# A nanobody against the agiA carrier domain

The target is the carrier domain of nonribosomal peptide synthetase agiA from Aspergillus flavus.

Target sequence: LPESPAERLLVATCANILGTTLHAVSMDSTFIALGGNSLLAMRLLAALRQEGMNCSLRDLLTPMTLGDVARAMSPSS

Starting nanobody, numbered sequentially along the chain: QVQLVESGGGSVQAGGSLRLSCVASGDTLYLNALGWFRQAPGKEREGVAALRIVPDGTYYADSVKGRFTVSLDNAKNTVYLQMNSLKPEDTALYYCAASPFSFSLSDPYDSNIYWGQGTQVTVSA

Co-folded model of the target and the binder:
Amino acid sequence: LPESPAERLLVATCANILGTTLHAVSMDSTFIALGGNSLLAMRLLAALRQEGMNCSLRDLLTPMTLGDVARAMSPSS
Amino acid sequence: QVQLVESGGGSVQAGGSLRLSCVASGDTLYLNALGWFRQAPGKEREGVAALRIVPDGTYYADSVKGRFTVSLDNAKNTVYLQMNSLKPEDTALYYCAASPFSFSLSDPYDSNIYWGQGTQVTVSA
């Protein structure tokens, strides 16, 4: 389960972009394993930026867990 | 599914204070924006105050800046609106709002917003 506000925002945004439920988005999964691809990653980045947060495309397309992605996210300035 | 229950409304004289409370229940873990809108008779619903948890921030309509304060008690899943220096123009039905995503005080039509039932605030001259 997500423990930080950043983790919770990432899970909610991933579920929205992937068209799935919150419970289907595990912090221990990678974005690709959840059905993500490069197009969906770009949409996720745009949605996170709209929420005031930045995430790198590289982090989403490598075998990096969503937990690790959330720790690497930063506020947009 | 999120349920929002407002309380604390009532009648006060101009210059008085009220504190509104909104208790959130249900699937509240993912809420990231919480706040208050209001609607006077014959007017559009308008945003009053909101907070965002990450990245953190608070936002106020110009008409209430310096008089109203929004706050969150995360342990109680309760968002508050402290209303000071109340004016007759503040008379309205006040609605609690919550969402997993940011919402604009100028857009009450965002489909991601969960709404409470409203609590009446009446300020007499």

All structures and binding effects here are computed, not measured, and may be mistaken.

## The CDR1 and CDR3 contacts

Step 1 makes Tyr30→Arg/Pro100→Gly in the binder. Tyr30, in CDR1, rests against target Pro2, Arg8, Val11 and Leu22, while Pro100, in CDR3, grazes target Leu9 and Ala12. True or false: this variant and the starting design are predicted to bind about equally?

Result: False; predicted binding is far worse, and no reliable bound structure emerges. Arginine may be repelled by target Arg8, and glycine may loosen the loop, but their effects cannot be separated.

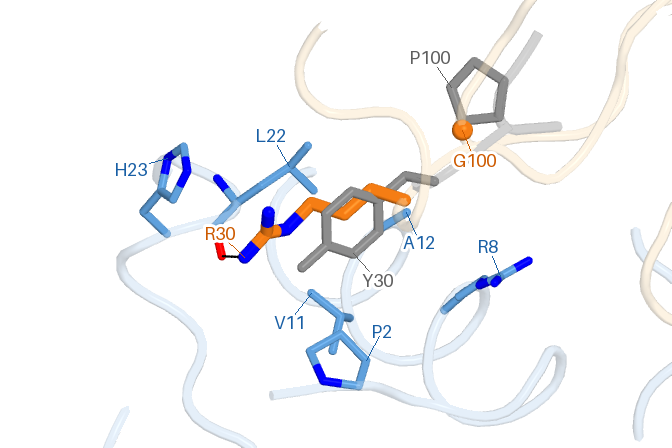
Tyr30→Arg/Pro100→Gly is shown with old side chains in gray, new ones in orange, and target Pro2, Arg8, Val11, Ala12, Leu22 and His23 in blue. Throughout, dashed lines are the polar contacts of just the one model drawn; the text goes by what most predictions agree on, which may be fewer bonds.

Step 2 makes Leu29→Lys/Phe101→Met. Binder Leu29, in CDR1, touches target Arg8, and Phe101, in CDR3, lies against target Ala12, Thr13 and Glu51. What is the net effect on predicted binding?

Result: A large net loss is predicted, with no dependable placement on the target. Lysine could bring an unwelcome positive charge near target Arg8, and methionine lacks phenylalanine's flat face. Either or both may be responsible.

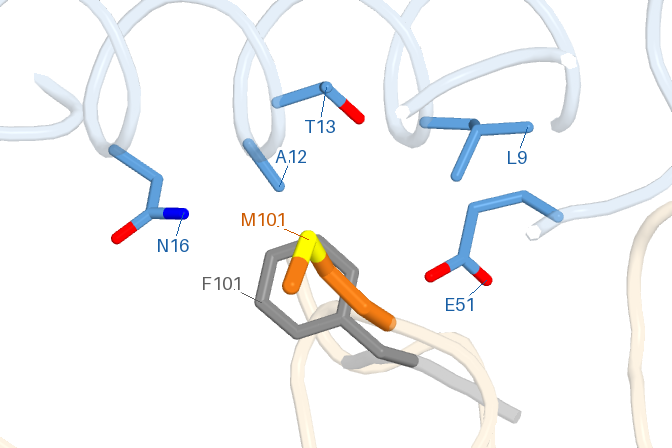
Phe101→Met is shown beside target Leu9, Ala12, Thr13, Asn16 and Glu51.

Step 3 makes Tyr30→Phe/Phe101→Thr, altering the binder's ring on target Pro2, Arg8, Val11 and Leu22 and its ring on Ala12, Thr13 and Glu51. How does this change predicted affinity?

Result: It probably lowers it greatly, and the new contacts are uncertain. Position 30 loses only a hydroxyl while position 101 loses a whole ring, which makes the latter a natural suspect, although this pair cannot establish that.

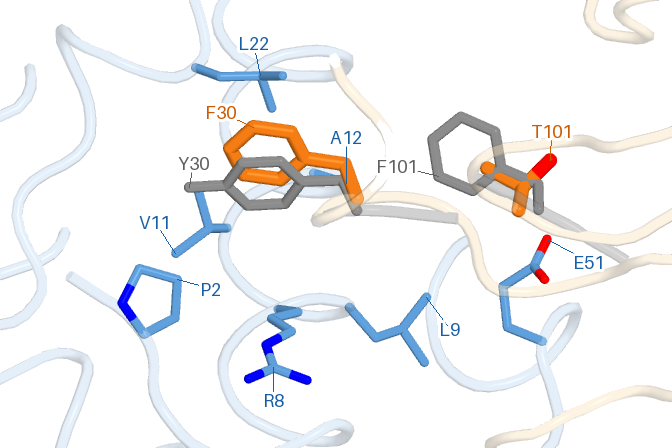
Tyr30→Phe/Phe101→Thr is laid onto the earlier design's pose, with target Pro2, Arg8, Leu9, Val11, Ala12, Leu22 and Glu51.

Step 4 makes Phe101→Val alone, putting a small branched side chain in place of the ring that meets target Ala12, Thr13 and Glu51. How is modelled binding affected?

Result: Very negatively, and the modelled complex is no longer trustworthy. Valine is hydrophobic too, but it probably cannot cover the helical surface that the ring spans.

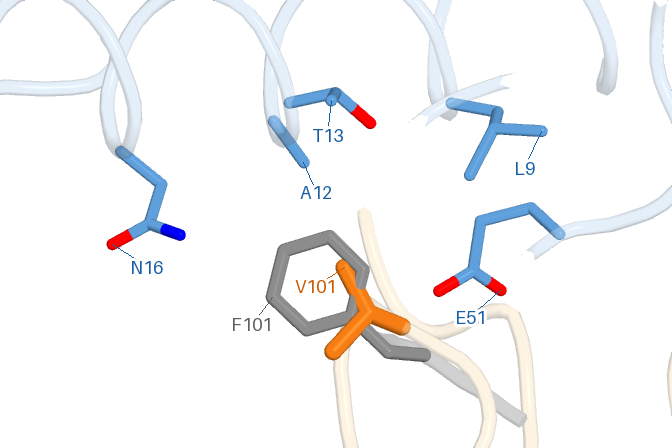
Phe101→Val appears with target Leu9, Ala12, Thr13, Asn16 and Glu51.

Step 5 makes Phe101→Ile, replacing the same ring on target Ala12, Thr13 and Glu51 with a side chain one carbon larger than valine. Is this variant predicted to bind more strongly than the starting design?

Result: No, it is predicted to bind far more weakly, with no clear binding arrangement. The extra carbon brings no rescue, suggesting that shape matters here as well as hydrophobicity.

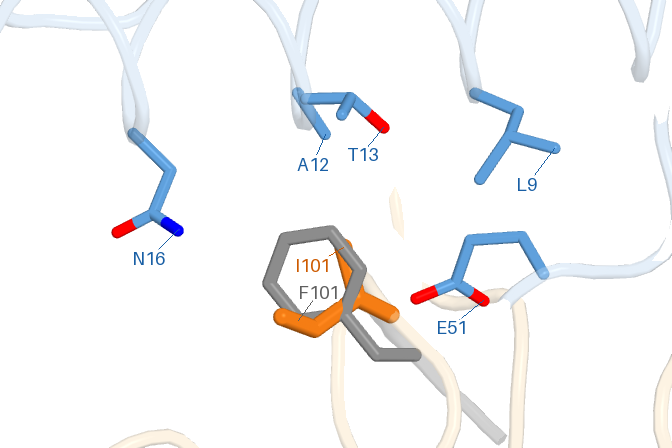
Phe101→Ile is drawn with target Leu9, Ala12, Thr13, Asn16 and Glu51.

## In and around binder position 101

Step 6 makes Pro100→Leu/Ser102→Gln, on either side of Phe101. Binder Pro100 brushes target Leu9 and Ala12, while Ser102 hydrogen-bonds to target Glu51 through both backbone and side chain. Is this pair likely to hurt the interaction?

Result: No, it is predicted to help, and both mutations are carried forward. Leu100 still only brushes the same residues, and Gln102 keeps just the backbone bond to Glu51. These contacts do not explain the gain, and neither mutation can be credited alone.

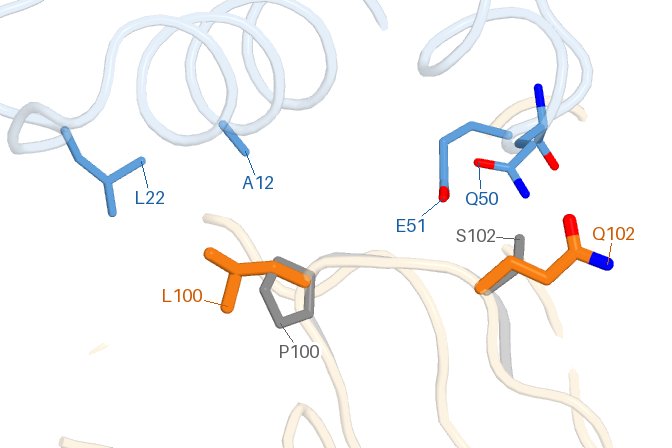
Pro100→Leu/Ser102→Gln is shown with target Ala12, Leu22, Gln50 and Glu51.

Step 7 adds Leu29→Trp/Phe101→Leu to this new design. Binder Leu29 leans on target Arg8, and Phe101 still meets target Ala12, Thr13 and Glu51. True or false: the variant and the best design so far are expected to bind about equally?

Result: False; expected binding is far worse, and no contacts can be assigned with confidence. Tryptophan may crowd position 29, or leucine may be a poor substitute for the flat ring at 101.

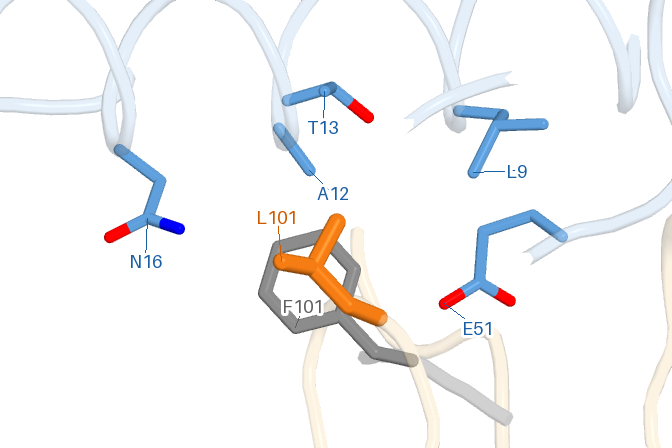
Phe101→Leu appears beside target Leu9, Ala12, Thr13, Asn16 and Glu51.

Step 8 makes Phe101→Lys, introducing a positive charge where the ring touches target Ala12, Thr13 and Glu51. What is the net effect on computed binding?

Result: A large net loss in computed binding, with no convincing bound position. Lysine could in principle pair with target Glu51, but a thin, flexible chain probably cannot replace the ring's packing. A nearby opposite charge is no guarantee of a useful salt bridge.

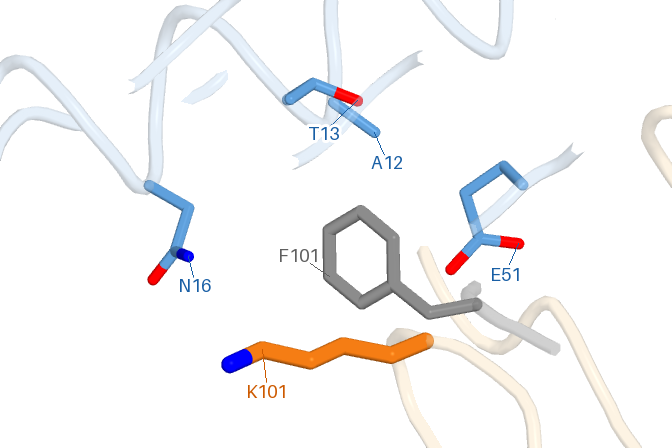
Phe101→Lys is drawn with target Ala12, Thr13, Asn16 and Glu51.

Step 9 makes Phe101→Ile, now between binder Leu100 and Gln102. The outgoing ring lies on target Ala12, Thr13 and Glu51. How does the mutation change predicted affinity in this setting?

Result: It probably lowers it sharply, again leaving the complex uncertain. The altered neighbours do not seem to relieve the need for phenylalanine's shape.

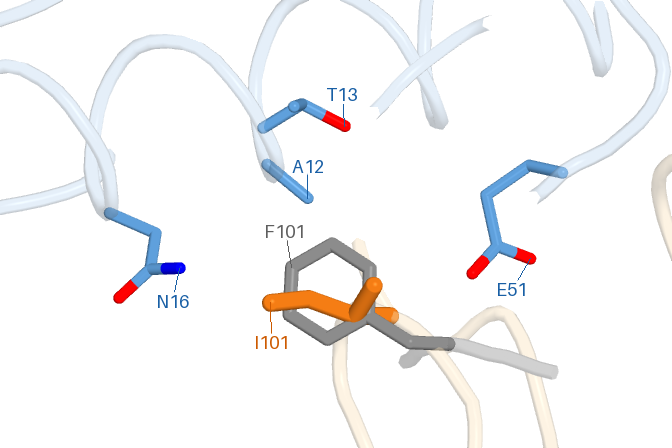
Phe101→Ile is shown next to target Ala12, Thr13, Asn16 and Glu51.

Step 10 makes Phe101→Trp, exchanging the single ring on target Ala12, Thr13 and Glu51 for a fused pair of rings. How is predicted binding affected?

Result: Very negatively; the prediction offers no reliable interface. Being aromatic is evidently not enough. The site may suit phenylalanine's particular dimensions, with tryptophan too bulky to lie the same way.

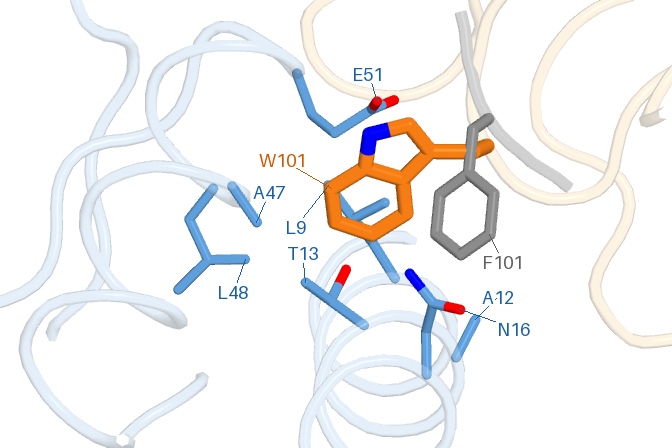
Phe101→Trp is laid onto the earlier design's pose, with target Leu9, Ala12, Thr13, Asn16, Ala47, Leu48 and Glu51.

Step 11 makes Phe101→Asn, placing a polar amide where the ring contacts target Ala12, Thr13 and Glu51. Is this variant predicted to bind more strongly than the best design so far?

Result: No, predicted binding is far weaker, and its placement is unresolved. Although target Thr13 and Glu51 can form hydrogen bonds, this patch appears to favor a broad nonpolar face over a short polar group.

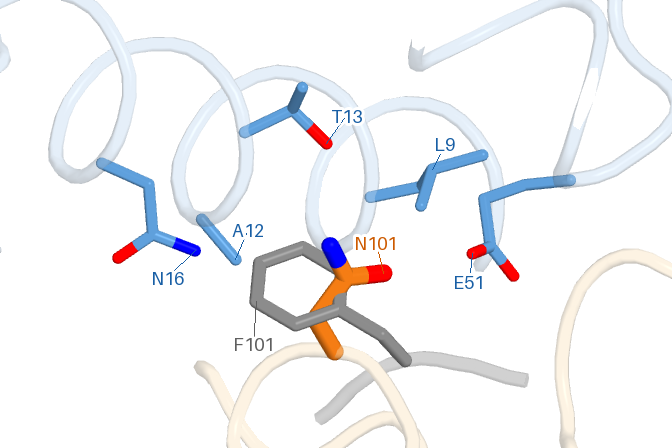
Phe101→Asn appears with target Leu9, Ala12, Thr13, Asn16 and Glu51.

## CDR2 and CDR1 near the target's N-terminus

Step 12 makes Val54→Phe in CDR2, where the valine sits against target Pro5, Leu9 and Met53. Is the mutation likely to harm the interaction?

Result: No, it is expected to help, and Phe54 joins Leu100 and Gln102 in the best design so far. The ring keeps target Pro5 and Met53 and trades Leu9 for Ala6. Meanwhile, binder Ile53 loses contact with target Pro5, and binder Pro55 with target Pro75. A broad ring may cover this nonpolar patch well enough to outweigh those losses.

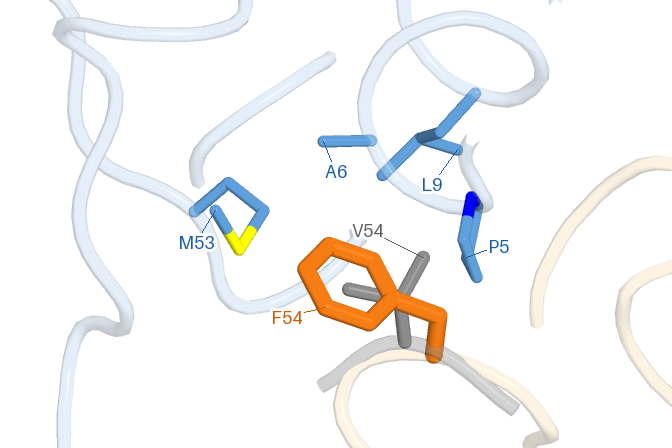
Val54→Phe is shown with target Pro5, Ala6, Leu9 and Met53.

Step 13 makes Leu29→Phe/Phe54→Gly. Binder Leu29 touches target Arg8, and Phe54 covers target Pro5, Ala6 and Met53. True or false: this variant and the best design so far have about equal predicted binding?

Result: False; the variant is predicted to bind far worse and cannot be placed reliably. Glycine leaves no side chain to cover the nonpolar patch, a plausible cause, though the new ring at 29 may also contribute.

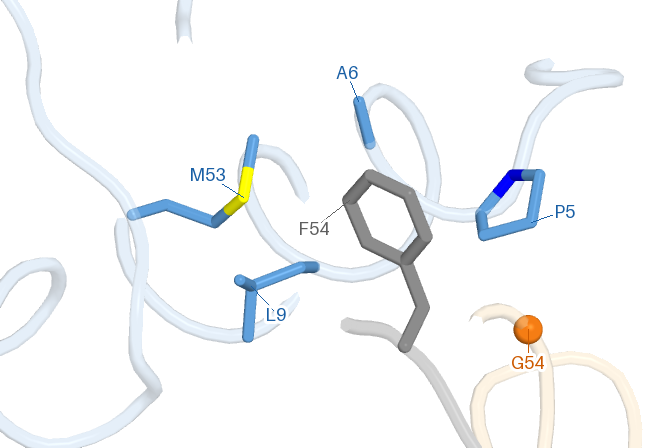
Phe54→Gly is drawn beside target Pro5, Ala6, Leu9 and Met53.

Step 14 makes Tyr30→Asp/Phe54→Arg. Binder Tyr30 meets target Pro2, Arg8, Val11 and Leu22, while Phe54 meets target Pro5, Ala6 and Met53. What is the net effect on modelled binding?

Result: A large net loss in modelled binding, without a credible bound structure. Both mutations bring charges to largely nonpolar surfaces, where shedding water is probably costly. Any attraction between binder Asp30 and target Arg8 does not rescue the pair.

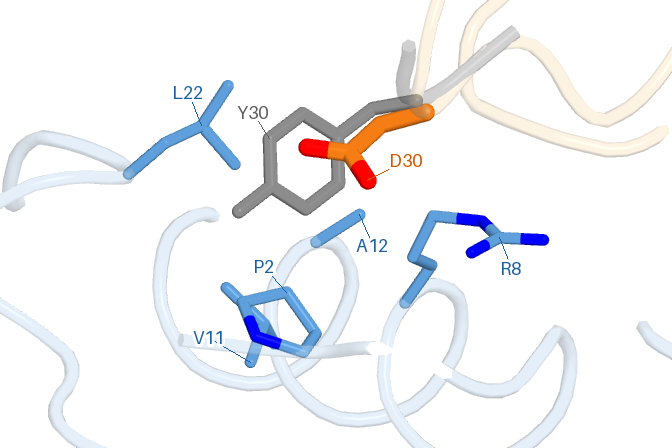
Tyr30→Asp is laid onto the earlier design's pose, with target Pro2, Arg8, Val11, Ala12 and Leu22.

## The contact surface and its margins

Step 15 makes Ser106→Lys in CDR3, where the serine has no persistent contact with the target. How does this change predicted affinity?

Result: It probably leaves it about unchanged, and the mutation is not kept. Lys106 makes no lasting contact either, so its charge may simply remain in solvent.

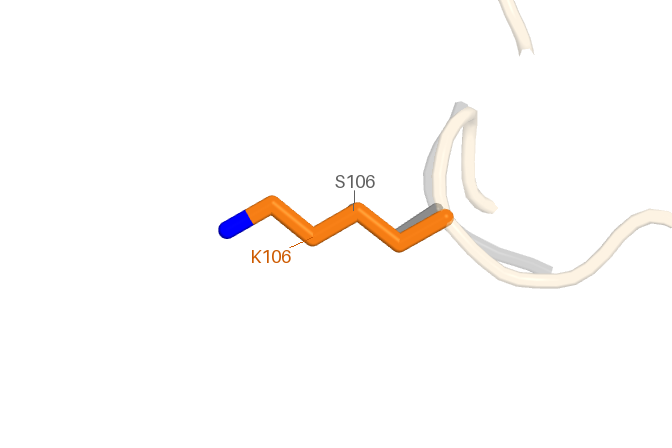
Ser106→Lys is shown with no target residue close enough to draw.

Step 16 makes Tyr30→Asn alone, at the CDR1 position resting on target Pro2, Arg8, Val11 and Leu22. How is computed binding affected?

Result: Very negatively, and the computed interface becomes unreliable. This single mutation shows that Tyr30 matters in its own right. Asparagine is probably too small and polar to span the surface that tyrosine covers.

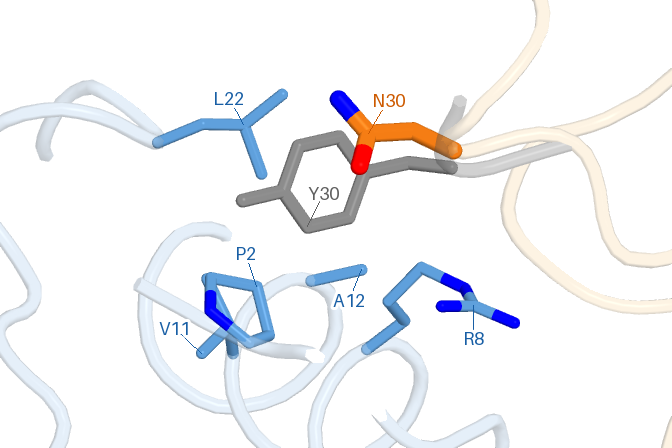
Tyr30→Asn is laid onto the earlier design's pose, beside target Pro2, Arg8, Val11, Ala12 and Leu22.

Step 17 makes Phe54→Tyr, adding a hydroxyl to the CDR2 ring on target Pro5, Ala6 and Met53. Is this variant predicted to bind more strongly?

Result: No, its predicted binding is comparable, so Phe54 stays. Tyr54 touches the same residues, and binder Pro55 regains contact with target Pro75 without evident benefit. The shared ring seems to supply what matters.

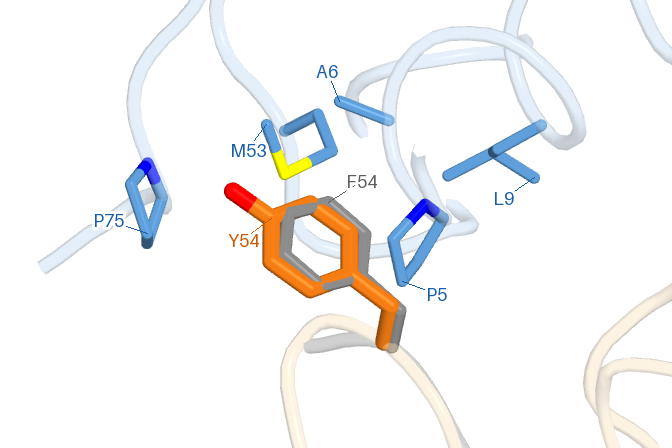
Phe54→Tyr appears with target Pro5, Ala6, Leu9, Met53 and Pro75.

Step 18 makes Gly57→Lys in CDR2, where the glycine has no persistent contact with the target. Is this likely to hurt the interaction?

Result: No, it is predicted to help, and the mutation is kept. Lys57 itself makes no lasting target contact. However, binder Arg52 now lies against target Glu51 and hydrogen-bonds to its backbone, and binder Leu100 settles against target Leu22. The benefit is probably indirect, perhaps because replacing a flexible glycine changes how the loops sit.

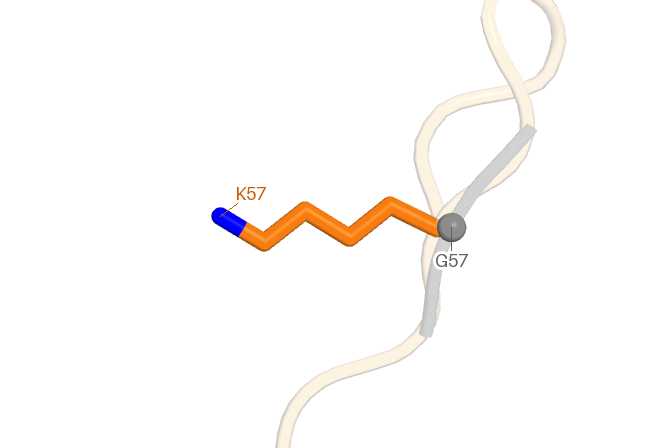
Gly57→Lys is shown with no target residue near enough to include.

## The whole interface

The best design overall carries Val54→Phe/Gly57→Lys/Pro100→Leu/Ser102→Gln. It is predicted to bind far better than the starting design, with a confidently modelled interface.

Final sequence: QVQLVESGGGSVQAGGSLRLSCVASGDTLYLNALGWFRQAPGKEREGVAALRIFPDKTYYADSVKGRFTVSLDNAKNTVYLQMNSLKPEDTALYYCAASLFQFSLSDPYDSNIYWGQGTQVTVSA

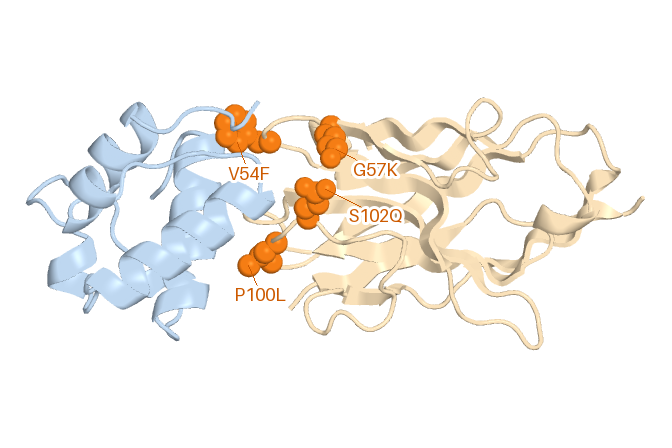
The final complex shows the target in pale blue and the binder in pale orange, with side chains that differ from the start as orange spheres.

The predictions favor aromatic anchors on a largely helical target surface. Binder position 101 calls for phenylalanine, which in the final design meets target Ala12, Thr13, Asn16 and Glu51. Position 30 favors tyrosine over target Pro2, Arg8, Val11 and Leu22, though the need for its hydroxyl is never tested alone. Position 54 takes phenylalanine or tyrosine over target Pro5, Ala6 and Met53.

Around these anchors, binder Leu29 touches target Arg8, binder Pro55 meets target Gly52 and Met53, and binder Arg52 and the Gln102 backbone hydrogen-bond to target Glu51. Leu100 and Gln102 are favored as a pair, and Lys57 appears to help indirectly. Leu29 changes only alongside an anchor, so its own preferences remain open.

The predictions argue against shrinking the anchors to small or polar side chains, replacing them with charges, or putting aliphatic residues or tryptophan at position 101.